Side-chain swaps in a minibinder against ureidoglycolate lyase

The target is a bacterial ureidoglycolate lyase: MWFNKQVSCVAGPFDEVHRPRVSAQFDYEGELGVVIGRRCRHVRAEEAMAMVAGYVVINDMSVRDWQLRAPTHTLGKSFDTHGPFGPWLVTRDEIPDPHALRLRTWVNGELRQDGNTAQMIHRIEAMLVELTTAFTLEPGDVLSTGSPAGVGGLMDPPRYLVPGDVVRVEIEGIGHIENRVVEEPLETAR

The starting minibinder is: SWKRLAIPPGMGPRDGRMQPYSIVNAMDAAGRRETFRFDTRAEFQAFMEQLADDVEAAEAEQRRRR

Structure prediction before any mutation:
Amino acid sequence: MWFNKQVSCVAGPFDEVHRPRVSAQFDYEGELGVVIGRRCRHVRAEEAMAMVAGYVVINDMSVRDWQLRAPTHTLGKSFDTHGPFGPWLVTRDEIPDPHALRLRTWVNGELRQDGNTAQMIHRIEAMLVELTTAFTLEPGDVLSTGSPAGVGGLMDPPRYLVPGDVVRVEIEGIGHIENRVVEEPLETAR
Amino acid sequence: SWKRLAIPPGMGPRDGRMQPYSIVNAMDAAGRRETFRFDTRAEFQAFMEQLADDVEAAEAEQRRRR
Repeated sequence: MWFNKQVSCVAGPFDEVHRPRVSAQFDYEGELGVVIGRRCRHVRAEEAMAMVAGYVVINDMSVRDWQLRAPTHTLGKSFDTHGPFGPWLVTRDEIPDPHALRLRTWVNGELRQDGNTAQMIHRIEAMLVELTTAFTLEPGDVLSTGSPAGVGGLMDPPRYLVPGDVVRVEIEGIGHIENRVVEEPLETAR
Repeated sequence: SWKRLAIPPGMGPRDGRMQPYSIVNAMDAAGRRETFRFDTRAEFQAFMEQLADDVEAAEAEQRRRR
């Protein structure tokens, strides 16, 4: 399943993130991000990793009820501030095996996700082959690779993010991002 | 060659939206830092292509040392 985040949702690794006024179903998803270094289309599997510049940490933040409004999930994945990533692009030569990295997410110091990139359903090579069959990837494009178990919306009862929460995502070999949840400001529209 | 690159978000014209390719803060293996500024998407993309070349060279060197 592939979905798109609009570029307007990008946020810094330590920026505040906004719980939307229109929904309480605000959720986290720690993910490995893959940053493209070379323009590419119709990539063969054996060439795929050569197209990668390196890796980042992403929180693929989601508004769950808005995510379900369309099969593409674009609206629920693209609210302002909901694409924090960083703290650095770590170049691929510094991470010889991106499919063997521990990934952990905490909310207020409570461990919510504890996974490994070895658990990804699709390897990075397969992702690049599939995506570049459909379209050209450009230098600087960021691909998110999916999230391990432990998102709040799938808990029973669900545990969504609220203002005051601090969400930390860490990936072995890259570092962490950490974002405080605040209520969406009343004066953001201009 | 560069090993860690920070691309600060939130740089947009008047609305504060990020222009993700306007500035890159880079750091090499020795911890030395440099800031790169790009006026166009094409300049940023050229920088990333050069980075890809440098990374490939670094990988080739690593393989020779094994």

All structures and binding outcomes described here are computed predictions, not measurements.

The first variant changes binder Pro9 to Val and Glu56 to Trp. Pro9 rests on target Val10, Ala11 and Gly12, while Glu56 forms a salt bridge with target Arg38. The pair is predicted to be highly damaging, so the starting design remains the baseline, the best design so far. No reliable bound arrangement emerges, and either swap could be responsible.

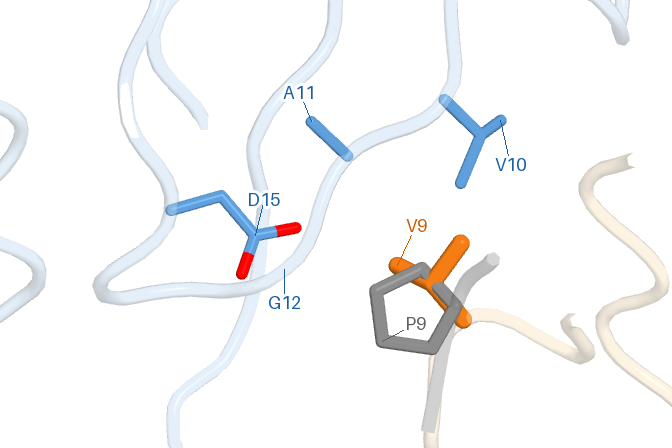
Pro9 to Val near target Val10, Ala11, Gly12 and Asp15, with the old side chain gray, the new one orange and target residues blue. Throughout, dashed lines are the polar contacts of just the one model drawn; the text follows the consensus of the predictions, so the two can differ.

Ser22 to Val alters a position in the binder's second strand with no stable target contact. The swap is expected to help and joins the baseline. Valine makes no stable contact either, although the binder shifts on the target. Its preference for strands may steady the fold.

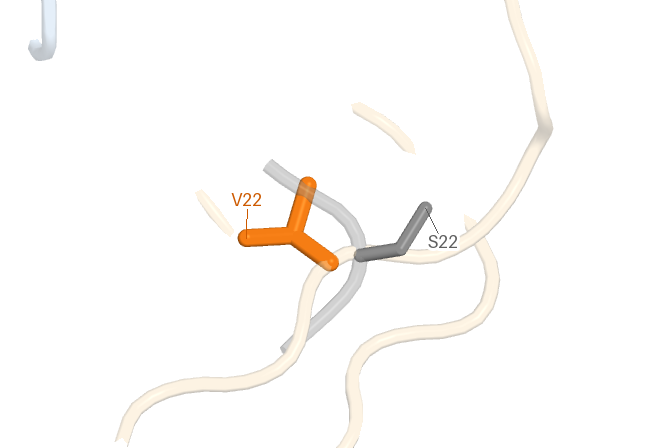
Ser22 to Val, with no target residue close enough to show.

Ala58 to Lys lengthens a side chain on the binder's helix that lies against target Asp93. By the model, this variant is less likely to bind. The lysine forms salt bridges with target Asp93 and Glu94, but binder Glu49 loses its hold on target Arg38 and Arg39, a loss that may outweigh the new charge pairs.

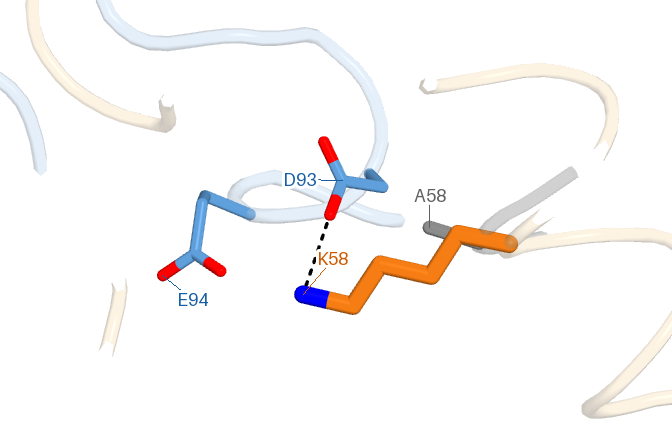
Ala58 to Lys beside target Asp93 and Glu94.

Arg4 to Asn comes with Gln62 to Asn. Arg4, in the binder's first strand, lies on target Trp88 and Val90 and pairs with Glu94; helical Gln62 only grazes target Asp93. The result is predicted to be strongly deleterious. The binder moves, Asn4 merely brushes target Val7, and binder Lys3 loses its backbone hydrogen bond to target Thr91. Losing arginine's reach and charge is the likelier cause, though the swaps are not separated.

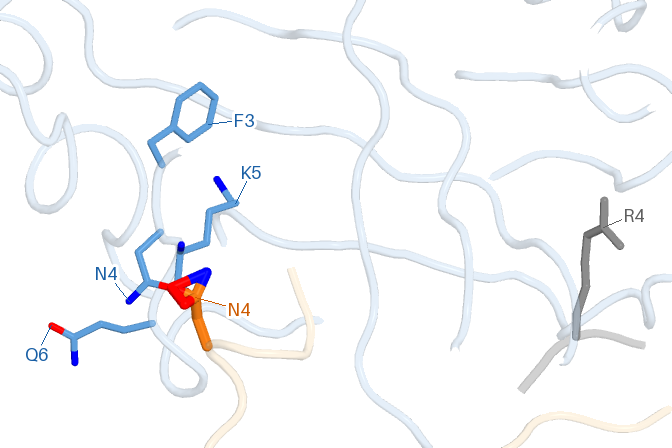
Arg4 to Asn near target Phe3, Asn4, Lys5 and Gln6, with the old binder overlaid on the new pose.

Lys3 to Gln changes a binder residue that bonds backbone to backbone with target Thr91, forms a salt bridge with Asp93 and leans on Glu94. This is expected to hurt greatly. The model finds no convincing placement, suggesting that a positive charge beside this acidic patch helps position the strand.

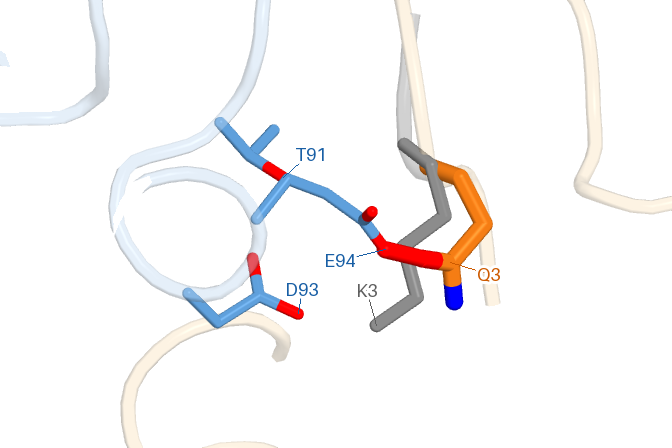
Lys3 to Gln beside target Thr91, Asp93 and Glu94.

The next variant combines Leu5 to Ile with Glu56 to Pro. Binder Leu5 meets target Leu89 through both packing and a backbone hydrogen bond, and Glu56 pairs with target Arg38. Binding becomes far less likely, by the model, and no dependable complex appears. Proline lacks a backbone amide hydrogen and may disrupt the helix, but isoleucine could also contribute.

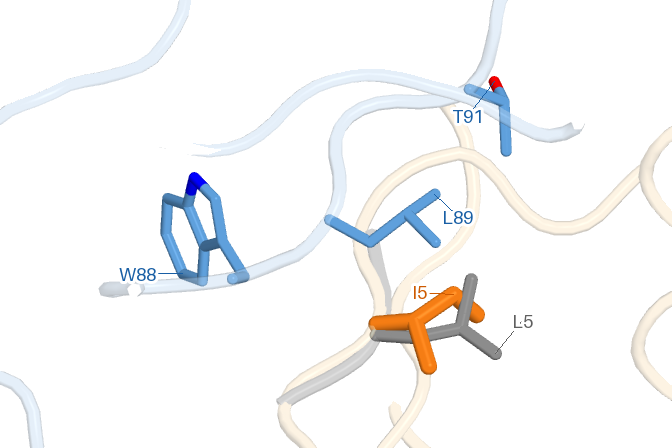
Leu5 to Ile beside target Trp88, Leu89 and Thr91.

Gln19 to Met, in the binder's second strand, accompanies Gln50 to Glu, in its helix. Neither glutamine touches the target consistently. Together the swaps are predicted to be advantageous, and both are carried forward. The new residues also lack stable contacts, and binder Glu59 stops resting on target Asp93, so the contacts do not explain the gain.

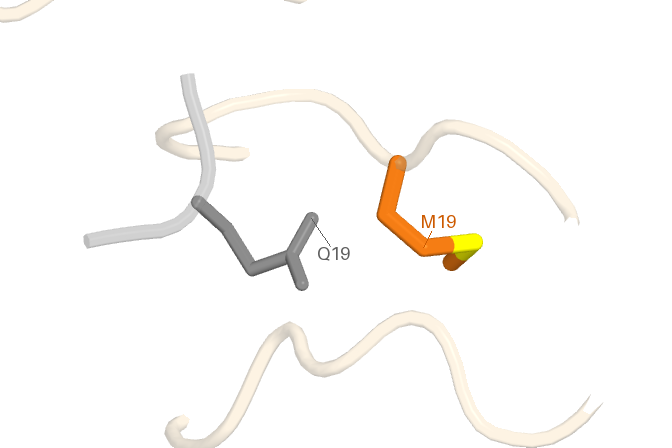
Gln19 to Met, with the old binder overlaid on the new pose and no target residue in range.

Pro9 to Ile revisits the binder residue lying on the target loop from Val10 to Gly12. The prediction is severely deleterious. Isoleucine keeps no lasting target contact. Taken with the earlier valine variant, this suggests that proline's ring sets a local shape that branched side chains cannot reproduce.

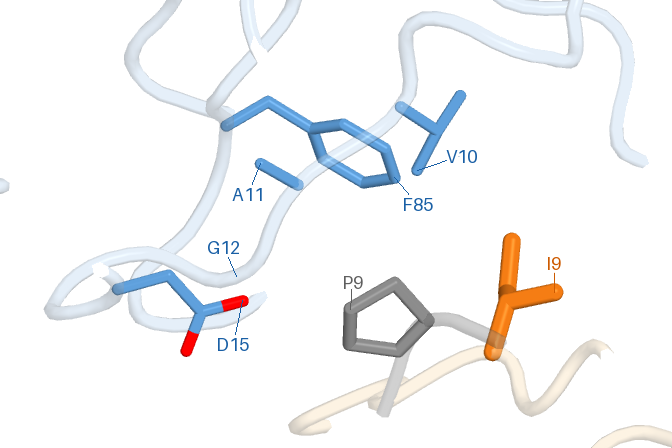
Pro9 to Ile near target Val10, Ala11, Gly12, Asp15 and Phe85.

Pro8 to Arg and Met27 to Gln change binder strand positions without steady target partners. The combination is predicted to be beneficial and becomes the baseline. Neither new residue engages the target, but binder Ile7 now reaches target Leu89, while Pro9 leaves target Ala11 and Gly12 and Glu49 stops packing against target Arg38. The benefit may be indirect, through an adjustment of the first strand.

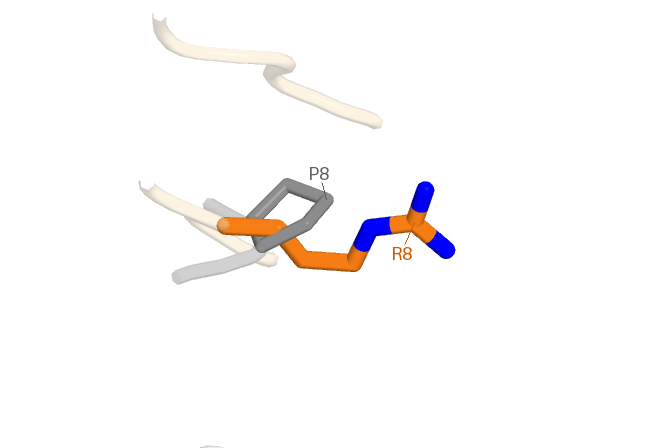
Pro8 to Arg, with no target residue near enough to draw.

Gln62 to Arg replaces a binder residue that now hydrogen bonds to the backbone of target Asp93. The swap is predicted to be neutral and is not kept. Arginine preserves that bond and adds a salt bridge to target Glu94, but binder Ala52 loses its backbone hydrogen bond to target Arg38. These effects may cancel.

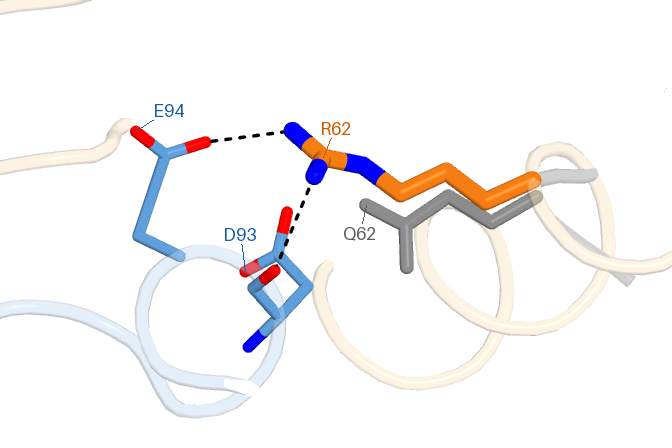
Gln62 to Arg beside target Asp93 and Glu94.

Ala52 to Tyr puts an aromatic ring where the binder's helix meets target Gly37 and Arg38. It is expected to hurt. Tyrosine reaches target Ala50 and Met51, yet binder Gln45 leaves target Pro139, and binder Glu56 trades target Arg38 for Arg92. A small residue probably lets the helix sit more comfortably.

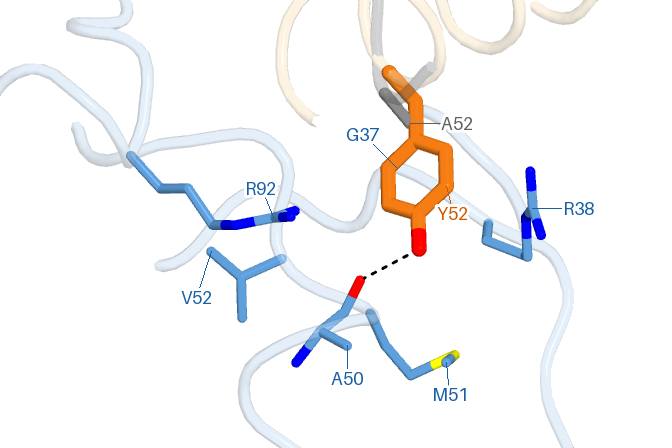
Ala52 to Tyr among target Gly37, Arg38, Ala50, Met51, Val52 and Arg92.

Lys3 to Asn and Leu5 to Tyr alter the binder residues whose backbones pair with target Thr91 and Leu89. The model makes this variant less likely to bind. Both backbone bonds survive, Asn3 hydrogen bonds to target Glu94, and Tyr5 touches target Leu89 and Thr91. The salt bridge to target Asp93 is gone, however, which may account for part of the cost.

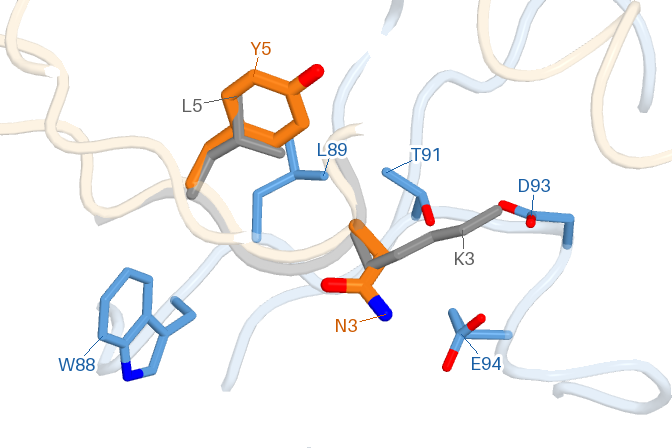
Lys3 to Asn and Leu5 to Tyr near target Trp88, Leu89, Thr91, Asp93 and Glu94.

Ile7 to Ala and Phe44 to Leu shrink binder side chains that touch target Leu89 and Gly140, respectively. The pair is predicted to be damaging. Neither replacement holds a target contact, and binder Pro9 slips off target Val10. Hydrophobic bulk seems useful at one or both positions.

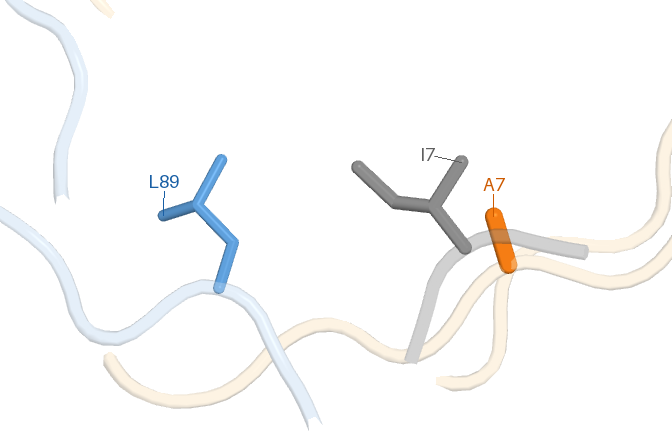
Ile7 to Ala beside target Leu89.

Trp2 to Phe comes with Glu59 to Asp. Binder Trp2 only skims target Thr91, while Glu59 pairs with target Arg92 and rests on Asp93. These swaps are predicted to be tolerated, leaving the baseline as it is. Asp59 keeps the salt bridge, and binder Glu56 switches from target Arg38 to Arg92. Charge may matter more than length at position 59.

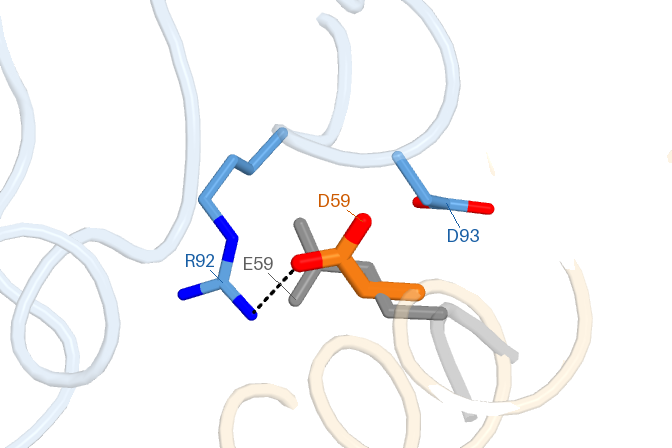
Glu59 to Asp beside target Arg92 and Asp93.

Leu5 to Val shortens the binder side chain lying on target Leu89. Little change in binding is expected, and leucine stays. Valine retains the backbone hydrogen bond, but both it and binder Ile7 lack the former packing on Leu89. Binder Leu51 now touches that residue, perhaps compensating.

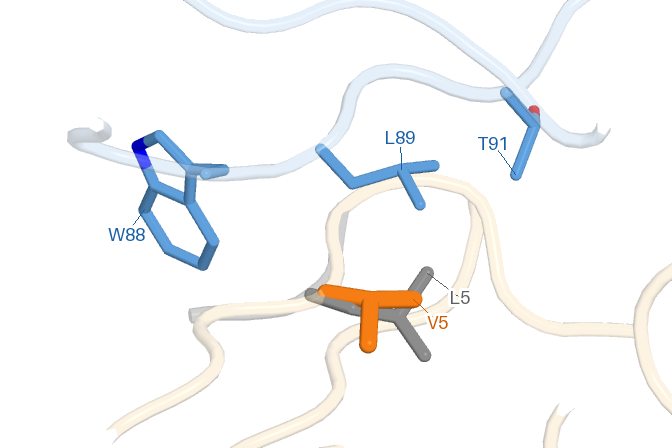
Leu5 to Val near target Trp88, Leu89 and Thr91.

Leu5 to Pro is combined with Glu49 to Asp, changing binder residues that contact target Leu89 and Pro139, respectively. The variant is much less likely to bind, by the model. The binder shifts, the backbone bonds to target Leu89 and Thr91 disappear, and Asp49 scarcely reaches target Arg38. Proline plausibly breaks the strand pairing, although the shorter acid may share the blame.

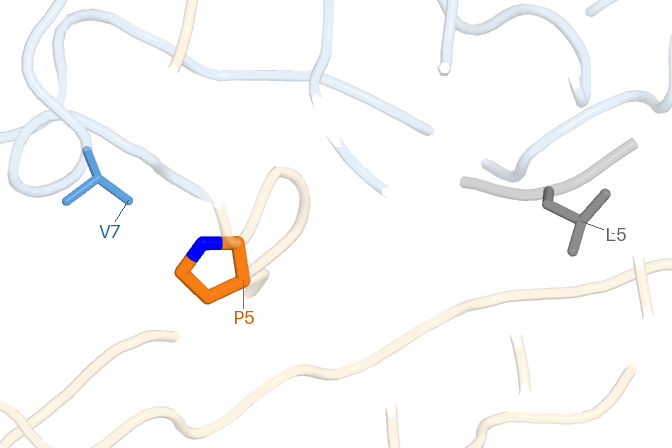
Leu5 to Pro near target Val7, with the old binder overlaid on the new pose.

Lys3 to Trp and Arg4 to Val replace the binder's salt-bridge partners for target Asp93 and Glu94. This is expected to hurt badly, and no trustworthy pose results. Removing both positive charges probably leaves the acidic patch unmatched, in keeping with earlier variants at these positions.

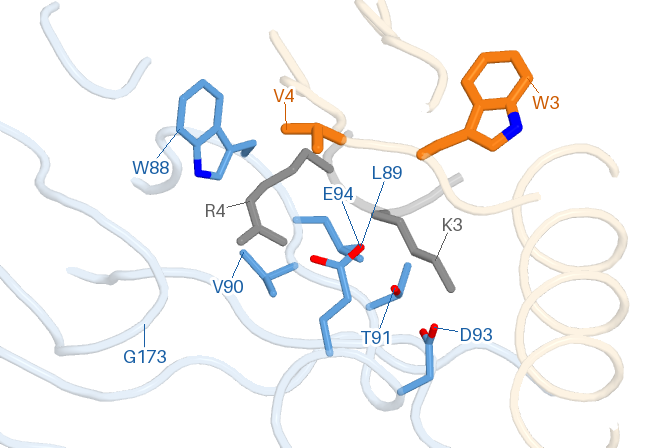
Lys3 to Trp and Arg4 to Val near target Trp88 through Thr91, Asp93 and Glu94.

Asp53 to Thr and Glu59 to Pro change acids on the binder's helix that pair with target Arg38 and Arg92. The predicted effect is deleterious. Thr53 hydrogen bonds to Arg38, but Pro59 has no steady partner. Lost charge pairing and a strained helix could both contribute.

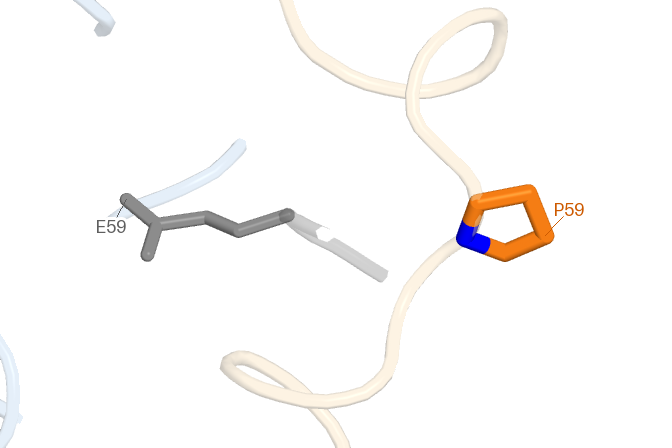
Glu59 to Pro, with the old binder overlaid on the new pose and no target residue close enough to show.

The best design overall carries Pro8 to Arg, Gln19 to Met, Ser22 to Val, Met27 to Gln and Gln50 to Glu. By the model, it is far more likely to bind than the starting design, and its interface is predicted with confidence. Its sequence is: SWKRLAIRPGMGPRDGRMMPYVIVNAQDAAGRRETFRFDTRAEFQAFMEELADDVEAAEAEQRRRR

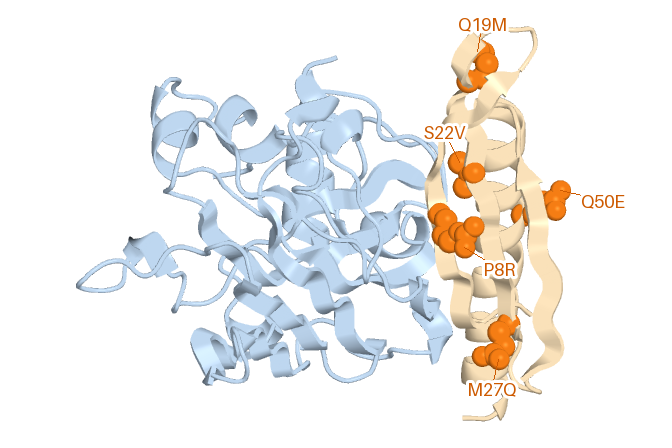
The final complex, with the target pale blue, the binder pale orange and side chains that differ from the start as orange spheres.

For this target, the predictions favor a binder strand whose backbone pairs with target Thr91 and Leu89 through positions 3 and 5. On that strand they prefer long, positive side chains at 3 and 4, facing target Asp93 and Glu94, an aliphatic residue such as leucine or valine at 5, and proline at 9 against target Val10 and Phe85. Binder Ile7 and Phe44 appear worth keeping for their hydrophobic bulk, though they are only changed together.

Along the binder's helix, the favored design covers target Pro139 and Gly140 with Phe44, Gln45, Met48 and Glu49, keeps position 52 small, and presents acids at 53, 56 and 59 to target Arg38 and Arg92. The predictions argue against removing the strand's positive charges, placing proline in the paired segment or the helix, and adding larger side chains at 52 or 58 that gain contacts at the expense of existing ones. Every retained swap lies at a position without steady target contact, so the predictions favor preserving the contact residues while refining the scaffold around them.